Designing an antibody against the (d)CMP kinase of Francisella tularensis

The binder covers a surface of Francisella tularensis (d)CMP kinase made of helices and their adjoining loops, where hydrophobic side chains lie among amides and charges of both signs. The target sequence, which may be one domain of the enzyme, is: FKLLDSGAIYRLAALHCFKNNSSLENEDDVCKTLRNLYISFKIEDDLVKAFLSNQDVTKDILTEQIGMLASKVAAYPTVRAIL

The binder is an antibody Fv with these starting heavy and light chains: VH: QVQLKESGPGLVAPSQSLSITCTVSGFSLTSYNVNWVRQPPGKGLEWLGMINSNGNPSYNSALKSRLSISKDNSKSQVFLKMNSLHTDDTARYYCARNQSLSMAYWGQGTTLTVSS VL: DIQMTQSPASLSASVGETVTITCRASGNVEGFLAWYQQKQGKSPQLLVYYANDLADGVPSRFSGSGSGTQYSLKINSLQPEDFGSYYCQHVYGNPYTFGGGTKLEIK

Here is the predicted structure of the unmutated complex.
Amino acid sequence: FKLLDSGAIYRLAALHCFKNNSSLENEDDVCKTLRNLYISFKIEDDLVKAFLSNQDVTKDILTEQIGMLASKVAAYPTVRAIL
Amino acid sequence: QVQLKESGPGLVAPSQSLSITCTVSGFSLTSYNVNWVRQPPGKGLEWLGMINSNGNPSYNSALKSRLSISKDNSKSQVFLKMNSLHTDDTARYYCARNQSLSMAYWGQGTTLTVSS
Amino acid sequence: DIQMTQSPASLSASVGETVTITCRASGNVEGFLAWYQQKQGKSPQLLVYYANDLADGVPSRFSGSGSGTQYSLKINSLQPEDFGSYYCQHVYGNPYTFGGGTKLEIK
């Protein structure tokens, strides 16, 4: 289950920031936005699906674009501490 | 099924204010971002702004001083207000719901004419 | 603000031809690019998101490509129902700017 690794959590965090118009270049803005992060996973038909505030975002977090955003937020020590 | 429907005044005089309501069904406004987009006759699409699931609006920078976007989650309604109307504001106004970052669901739009 | 320059502004092509519409961003939008189709008298419809992912129900004759500041929408084997206008939009950050549009007329 690739979606159950720690990389998925950072991908969801990055997407959450983008959906809320947070600048990923400002560590404080990222950390403030992550305070209301709500993540869940469901297994449906033998597939793991990822949810952000009850929205299915499985296809989004599998993209290269979201993966690149995840690398930006994972570089922040305070973000790694939160997650 | 996801639906969005705009309703507005149709005809407004210059210098007055516009108020358009987007009524949604099939989803919760607490889970999805909703955008406002307009299209002048025979012209392209212009993004006006968005309200996120938490109730925080964002605006087109050129129009920000005249725009206000708000919502009432319990009524499933999103509101667009625009002050100091010009004839250039004549357009079809759409609301659209994001699927994540892109506008996957659109209303049919409502026409606003600004004319003396 | 990132501006999107779309070309051509209008295009005529025959059924069965292949066309390409281009969109240039004034700054890197890192693949956060959508394409919309608007048939005459109708609301826009999402075709492509994340530069190259097809929205649900979109025929495989549509494809998106590009990276950085340059993006393209390709329509293979044009059908009569492909007539209309096409818009790109970046979703990299606020504000979410549209391109000027391409009107596709089929002859």

All structures and binding effects described here come from computation, not measurement. Binder residues carry the prefix H: or L: for the heavy or light chain, and target residues carry none. Numbering runs sequentially along each chain and follows no antibody scheme.

In the starting model, H:Leu101 rests against Leu15, Phe18 and Lys19, and L:Phe32 against Phe18, Gln65, Ile66 and Leu69. L:Tyr50 lies along Asp60, Thr63, Gln65 and Ile66. Around them, the heavy chain hydrogen bonds to Lys19, Asn20, Asn21 and Asp60, while L:Glu30 and L:Asp56 form salt bridges with Lys72 and Lys59, respectively. Each candidate is compared with the parent sequence, meaning the best design up to that point.

Candidate 1. Swapping L:asparagine 94 to glutamine in CDR-L3 is computed to be favorable. The asparagine has no lasting contact with the target, whereas the glutamine lies against Asn21 and hydrogen bonds to it through both side chain and backbone. Its extra methylene probably brings the amide within reach. H:Ser58 gives up its own hydrogen bond to Asn21, but the trade appears worthwhile, and L:Gln94 enters the parent sequence.

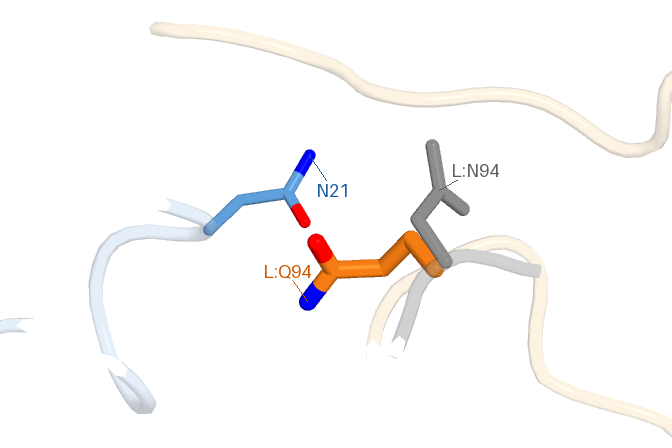
The swap of L:asparagine 94 to glutamine beside Asn21, with the old side chain in gray, the new one in orange and the target in blue. Each close-up shows one of several predicted models, with close polar atoms joined by dashes; the text counts only contacts that most of the models share.

Candidate 2. With H:tyrosine 32 changed to asparagine in CDR-H1, predicted binding is essentially unchanged. The ring's packing against Gln55 gives way to a hydrogen bond with the same residue, and H:Ser31 gains a hydrogen bond to the backbone of Ser53. The polar contacts seem to repay the lost packing and no more, so the tyrosine stays.

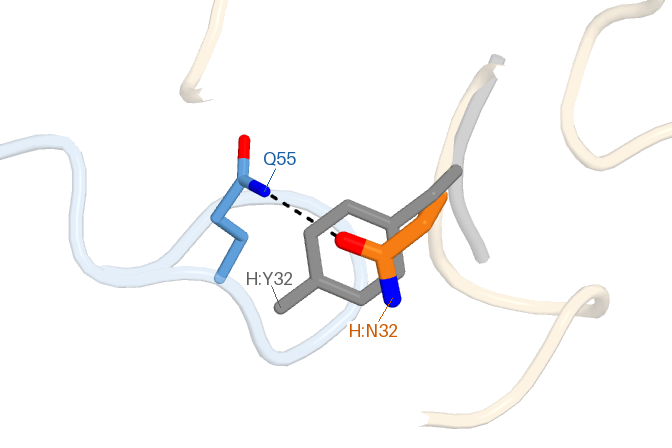
The swap of H:tyrosine 32 to asparagine, shown with Gln55.

Candidate 3. Changing H:asparagine 52 to glutamine in CDR-H2 leaves computed binding about level. In this parent's model the asparagine only grazes Lys19 and Asn20, and the longer glutamine settles against Asn20. That added contact evidently counts for little, and the swap is not kept.

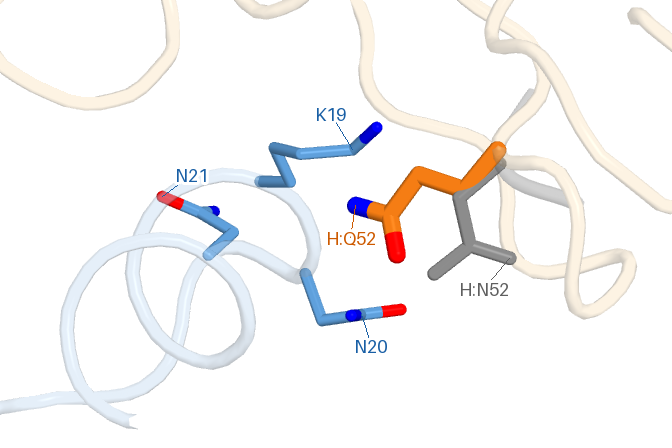
The swap of H:asparagine 52 to glutamine, shown with Lys19, Asn20 and Asn21.

Candidate 4. Two swaps, H:serine 53 to threonine and H:serine 100 to arginine, together make predicted binding far weaker. The complex can no longer be modelled reliably, so the new contacts are unknown. In the parent, H:Ser53 has no stable partner on the target, while H:Ser100 in CDR-H3 hydrogen bonds to Asp60. Arginine might complement that acid in charge, but it may be too bulky for a place filled by a small hydroxyl. Neither swap is tested alone, and both are dropped.

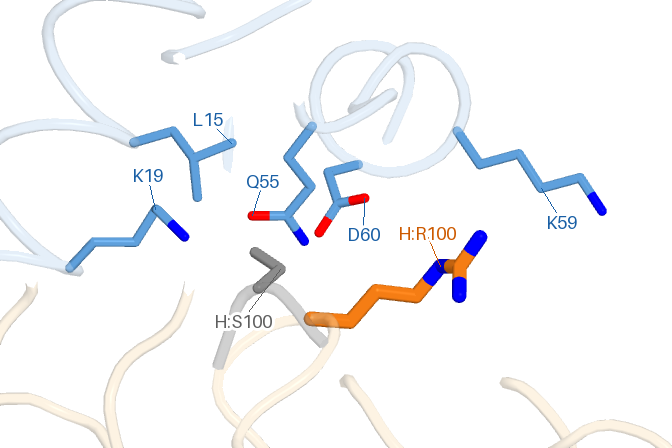
The swap of H:serine 100 to arginine, shown with Leu15, Lys19, Gln55, Lys59 and Asp60.

Candidate 5. When H:serine 31 goes to arginine in CDR-H1, computed binding goes down. The serine merely brushes Gln55; the arginine leans on Asn54 and hydrogen bonds to Gln55 through its backbone. Elsewhere, however, the salt bridge from L:Glu30 to Lys72 and the backbone hydrogen bond from L:Gln94 to Asn21 disappear. The large side chain may shift the whole Fv, costing more than it gains locally. The serine remains.

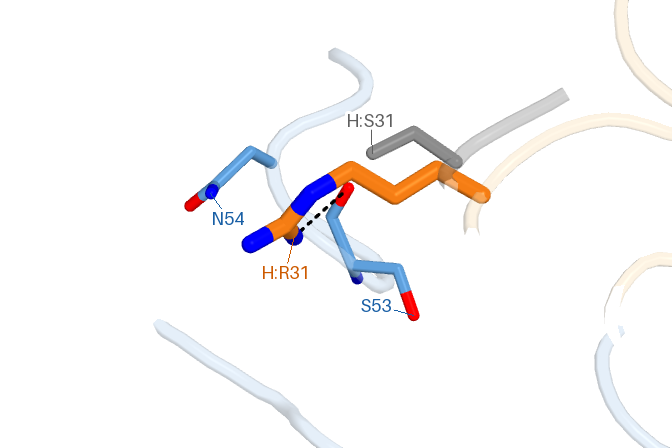
The swap of H:serine 31 to arginine, shown with the target's Ser53 and Asn54.

Candidate 6. The swap of H:glutamine 99 to serine in CDR-H3 underperforms in silico. The glutamine makes only glancing contact with Gln55 and Asp56, and the serine variant adds a hydrogen bond from its backbone to Gln55. These contacts do not explain the decline, and the parent sequence keeps its glutamine.

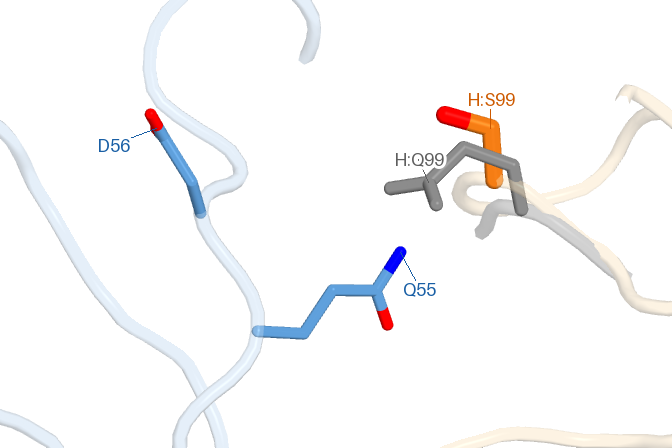
The swap of H:glutamine 99 to serine, shown with Gln55 and Asp56.

Candidate 7. Replacing L:tyrosine 50 with arginine in CDR-L2 is computed to be strongly unfavorable. The tyrosine hydrogen bonds to Asp60, reaches Gln65 with a backbone hydrogen bond, and spreads over Asp60, Thr63, Gln65 and Ile66. With arginine, no dependable binding geometry emerges. A flexible cation probably cannot stand in for a rigid ring tipped with a hydroxyl, even with an acid nearby. The tyrosine is retained.

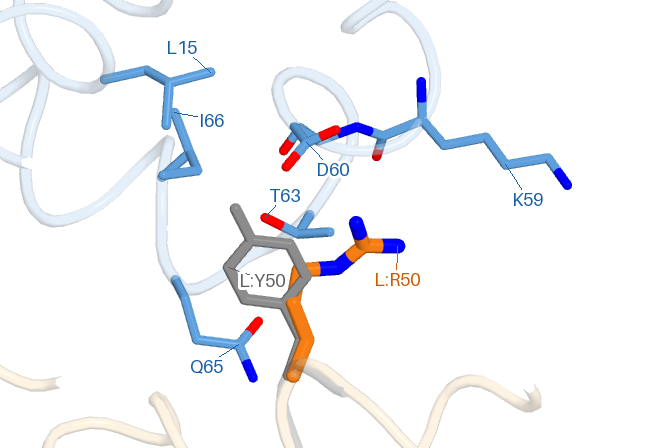
The swap of L:tyrosine 50 to arginine, laid onto the parent's pose and shown with Leu15, Lys59, Asp60, Thr63, Gln65 and Ile66.

Candidate 8. Predicted binding is stronger after H:asparagine 98 is changed to aspartate in CDR-H3. The asparagine has no persistent target contact, but the aspartate forms a salt bridge with Lys19. Since the two side chains are nearly the same size, the new charge is the likely source of the gain, which comes even though L:Tyr50 loses its packing against Gln65 and Ile66. H:Asp98 is carried forward.

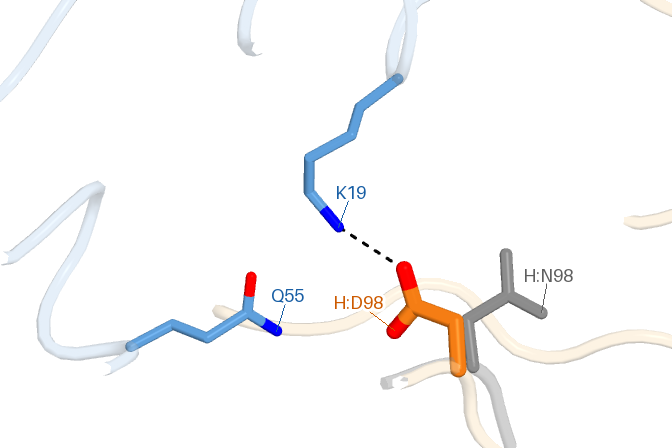
The swap of H:asparagine 98 to aspartate, shown with Lys19 and Gln55.

Candidate 9. Combining H:asparagine 54 to isoleucine, H:leucine 101 to alanine and L:phenylalanine 32 to methionine sends computed binding sharply down. In this parent, H:Asn54 hydrogen bonds to Asn20, H:Leu101 contacts Leu15 and Lys19, and L:Phe32 covers Phe18, Gln65, Ile66 and Leu69. The variant cannot be placed on the target with any certainty. Isoleucine has no side-chain group for hydrogen bonding, alanine fills less space, and methionine lacks a flat aromatic face. Any of these could contribute, and all three swaps are discarded.

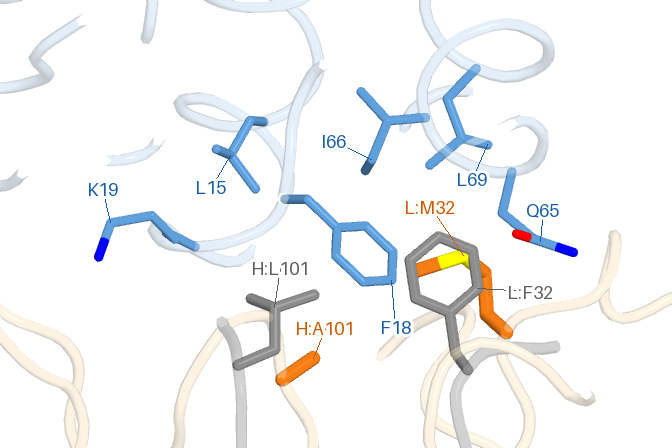
The swaps of L:phenylalanine 32 to methionine and H:leucine 101 to alanine, shown with Leu15, Phe18, Lys19, Gln65, Ile66 and Leu69.

Candidate 10. The swap of L:tyrosine 96 to arginine in CDR-L3 is computed to be roughly neutral. Although the tyrosine hydrogen bonds to Asn21 in the starting model, it has no regular target contact in this parent, and neither does the arginine. L:Tyr50 regains its packing against Gln65 while H:Asp98 loses its salt bridge with Lys19, changes that may offset each other. The parent sequence stands.

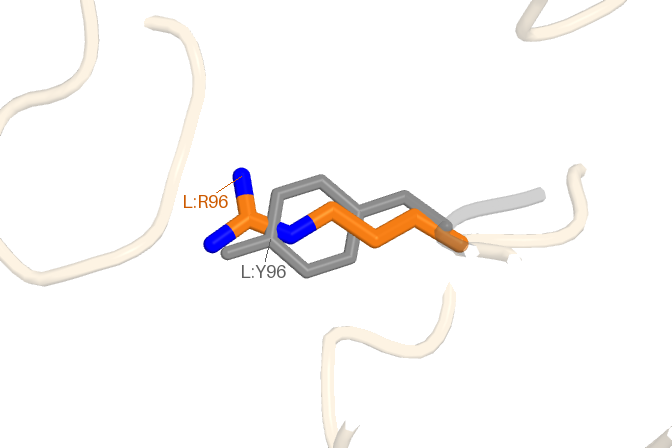
The swap of L:tyrosine 96 to arginine, with no target residue close enough to be drawn.

Candidate 11. A variant carrying H:asparagine 52 to arginine, L:valine 91 to isoleucine and L:glycine 93 to alanine outperforms the parent in silico. H:Arg52 lies against Asn20, where the asparagine in this parent makes a hydrogen bond. In CDR-L3, L:Ile91 skims Phe18 much as the valine does, and L:Ala93 loses the glycine's faint contact with that ring. Farther away, H:Ser31 gains a backbone hydrogen bond to Gln55, L:Phe32 reaches Met68, and L:Tyr50 recovers Gln65. Meanwhile H:Asn54 lets go of Asn20, L:Phe32 of Ile66, and L:Tyr92 of Phe18. The pattern suggests a reseating of the interface that cannot be credited to any one swap. All three join the parent sequence.

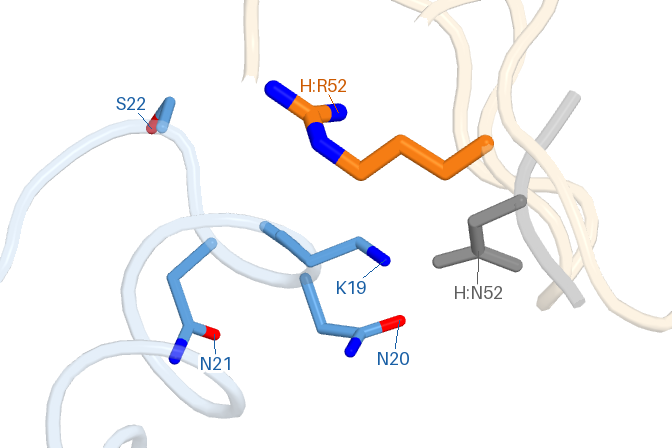
The swap of H:asparagine 52 to arginine, shown with Lys19, Asn20, Asn21 and Ser22.

Candidate 12. With L:asparagine 52 changed to serine in CDR-L2, predicted binding is much weaker. Neither side chain holds a contact with the target, yet L:Glu30 and L:Phe32 both lose their packing against Met68. The asparagine may help to position the neighboring CDR-L1 loop, although the contacts alone do not account for so large an effect. The swap is rejected.

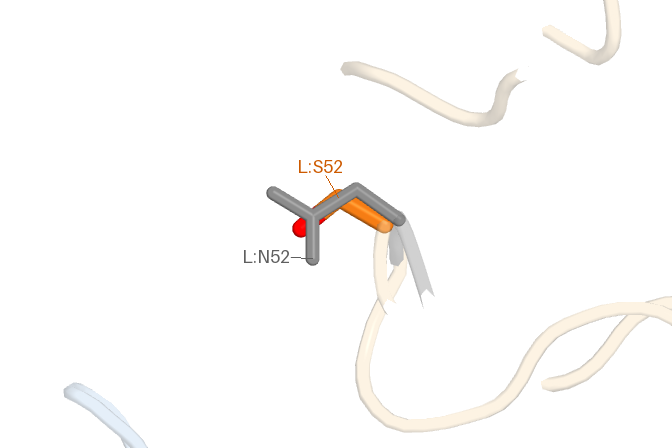
The swap of L:asparagine 52 to serine, with no target residue near enough to be drawn.

Candidate 13. Pairing L:glutamate 30 to tyrosine with L:aspartate 53 to glycine makes computed binding go up. In this parent the glutamate, in CDR-L1, rests against Met68 instead of pairing with Lys72. The tyrosine keeps that contact, and an aromatic ring is generally a better neighbor for methionine than a carboxylate is. In CDR-L2, the glycine gives up the aspartate's marginal contact with Thr63, and nearby L:Asp56 recovers its salt bridge with Lys59. Either swap could be responsible for the gain, and both are kept.

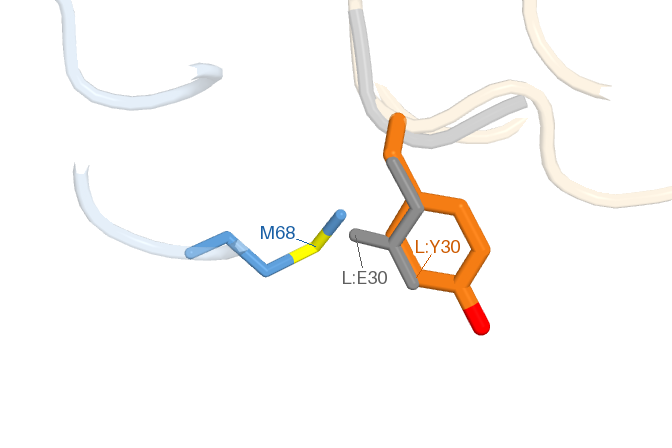
The swap of L:glutamate 30 to tyrosine, shown with Met68.

Candidate 14. Changing H:arginine 52 to aspartate is computed to be unfavorable. The arginine lies against Asn20, which the short aspartate hardly reaches. Length is unlikely to be the whole explanation, because asparagine and glutamine perform alike here in candidate 3, so the negative charge may also be a poor fit. The arginine stays.

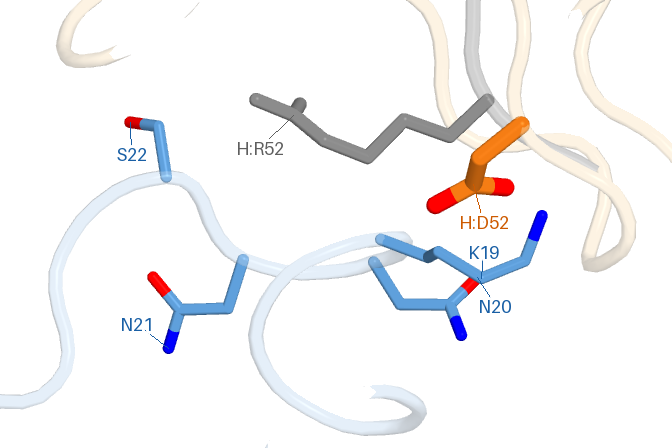
The swap of H:arginine 52 to aspartate, shown with Lys19, Asn20, Asn21 and Ser22.

Candidate 15. The combination of L:asparagine 52 to serine and L:alanine 93 to tyrosine underperforms in silico. Position L:52 again stays clear of the target. The tyrosine makes a fleeting contact with Glu25 where the alanine makes none, and H:Asp98 loses its salt bridge with Lys19. The serine is a plausible cause, given candidate 12, but the tyrosine's own effect is not isolated. Neither swap is adopted.

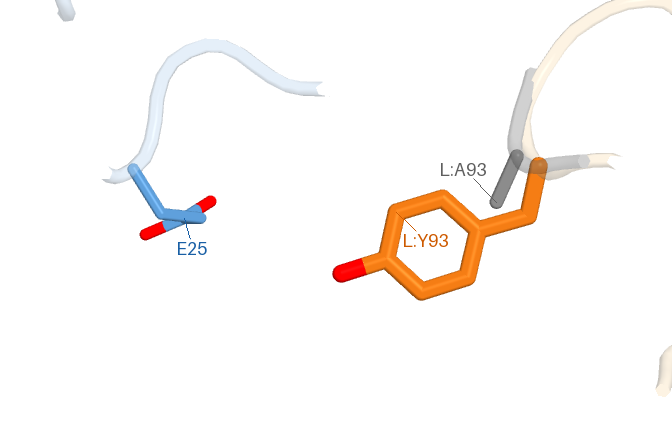
The swap of L:alanine 93 to tyrosine, shown with Glu25.

The best design overall is candidate 13, whose predicted binding is far stronger than that of the starting Fv and whose interface is modelled with confidence. It carries H:Arg52, H:Asp98, L:Tyr30, L:Gly53, L:Ile91, L:Ala93 and L:Gln94, in this sequence: VH: QVQLKESGPGLVAPSQSLSITCTVSGFSLTSYNVNWVRQPPGKGLEWLGMIRSNGNPSYNSALKSRLSISKDNSKSQVFLKMNSLHTDDTARYYCARDQSLSMAYWGQGTTLTVSS VL: DIQMTQSPASLSASVGETVTITCRASGNVYGFLAWYQQKQGKSPQLLVYYANGLADGVPSRFSGSGSGTQYSLKINSLQPEDFGSYYCQHIYAQPYTFGGGTKLEIK

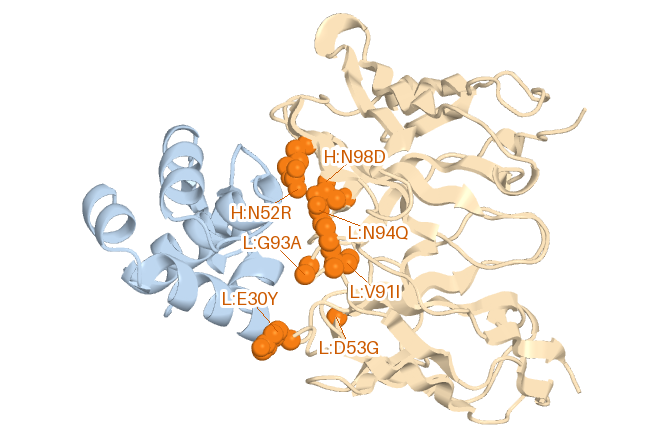
The whole final complex, with the target in pale blue, the binder in pale orange and the side chains that differ from the start as orange spheres.

On this target, the predictions favor substantial hydrophobic and aromatic side chains over the helices. H:Leu101 covers Leu15, Phe18 and Lys19, L:Phe32 covers Phe18, Gln65 and Leu69, and L:Tyr30 meets Met68. L:Tyr50 combines packing along Asp60, Thr63, Gln65 and Ile66 with hydrogen bonding, and the backbone of L:Gly31 also holds Gln65.

Around this core, the models favor acids facing the lysines, with H:Asp98 at Lys19 and L:Asp56 at Lys59, and a small hydroxyl, H:Ser100, at Asp60. H:Asn33 hydrogen bonds to the backbone of Lys19, H:Arg52 and H:Ser53 engage Asn20, and H:Ser31 and H:Tyr32 engage Gln55, where asparagine at H:32 serves about as well. Glutamine at L:94 is favored when introduced, although its contact with Asn21 is not evident in the final model.

The predictions argue against arginine at L:50 or H:31, aspartate at H:52, and serine at H:99 or at L:52, even though that last position does not touch the target. With less certainty, because these swaps are tried only in combination, they also discourage enlarging H:Ser100 or trimming the hydrophobic pair H:Leu101 and L:Phe32.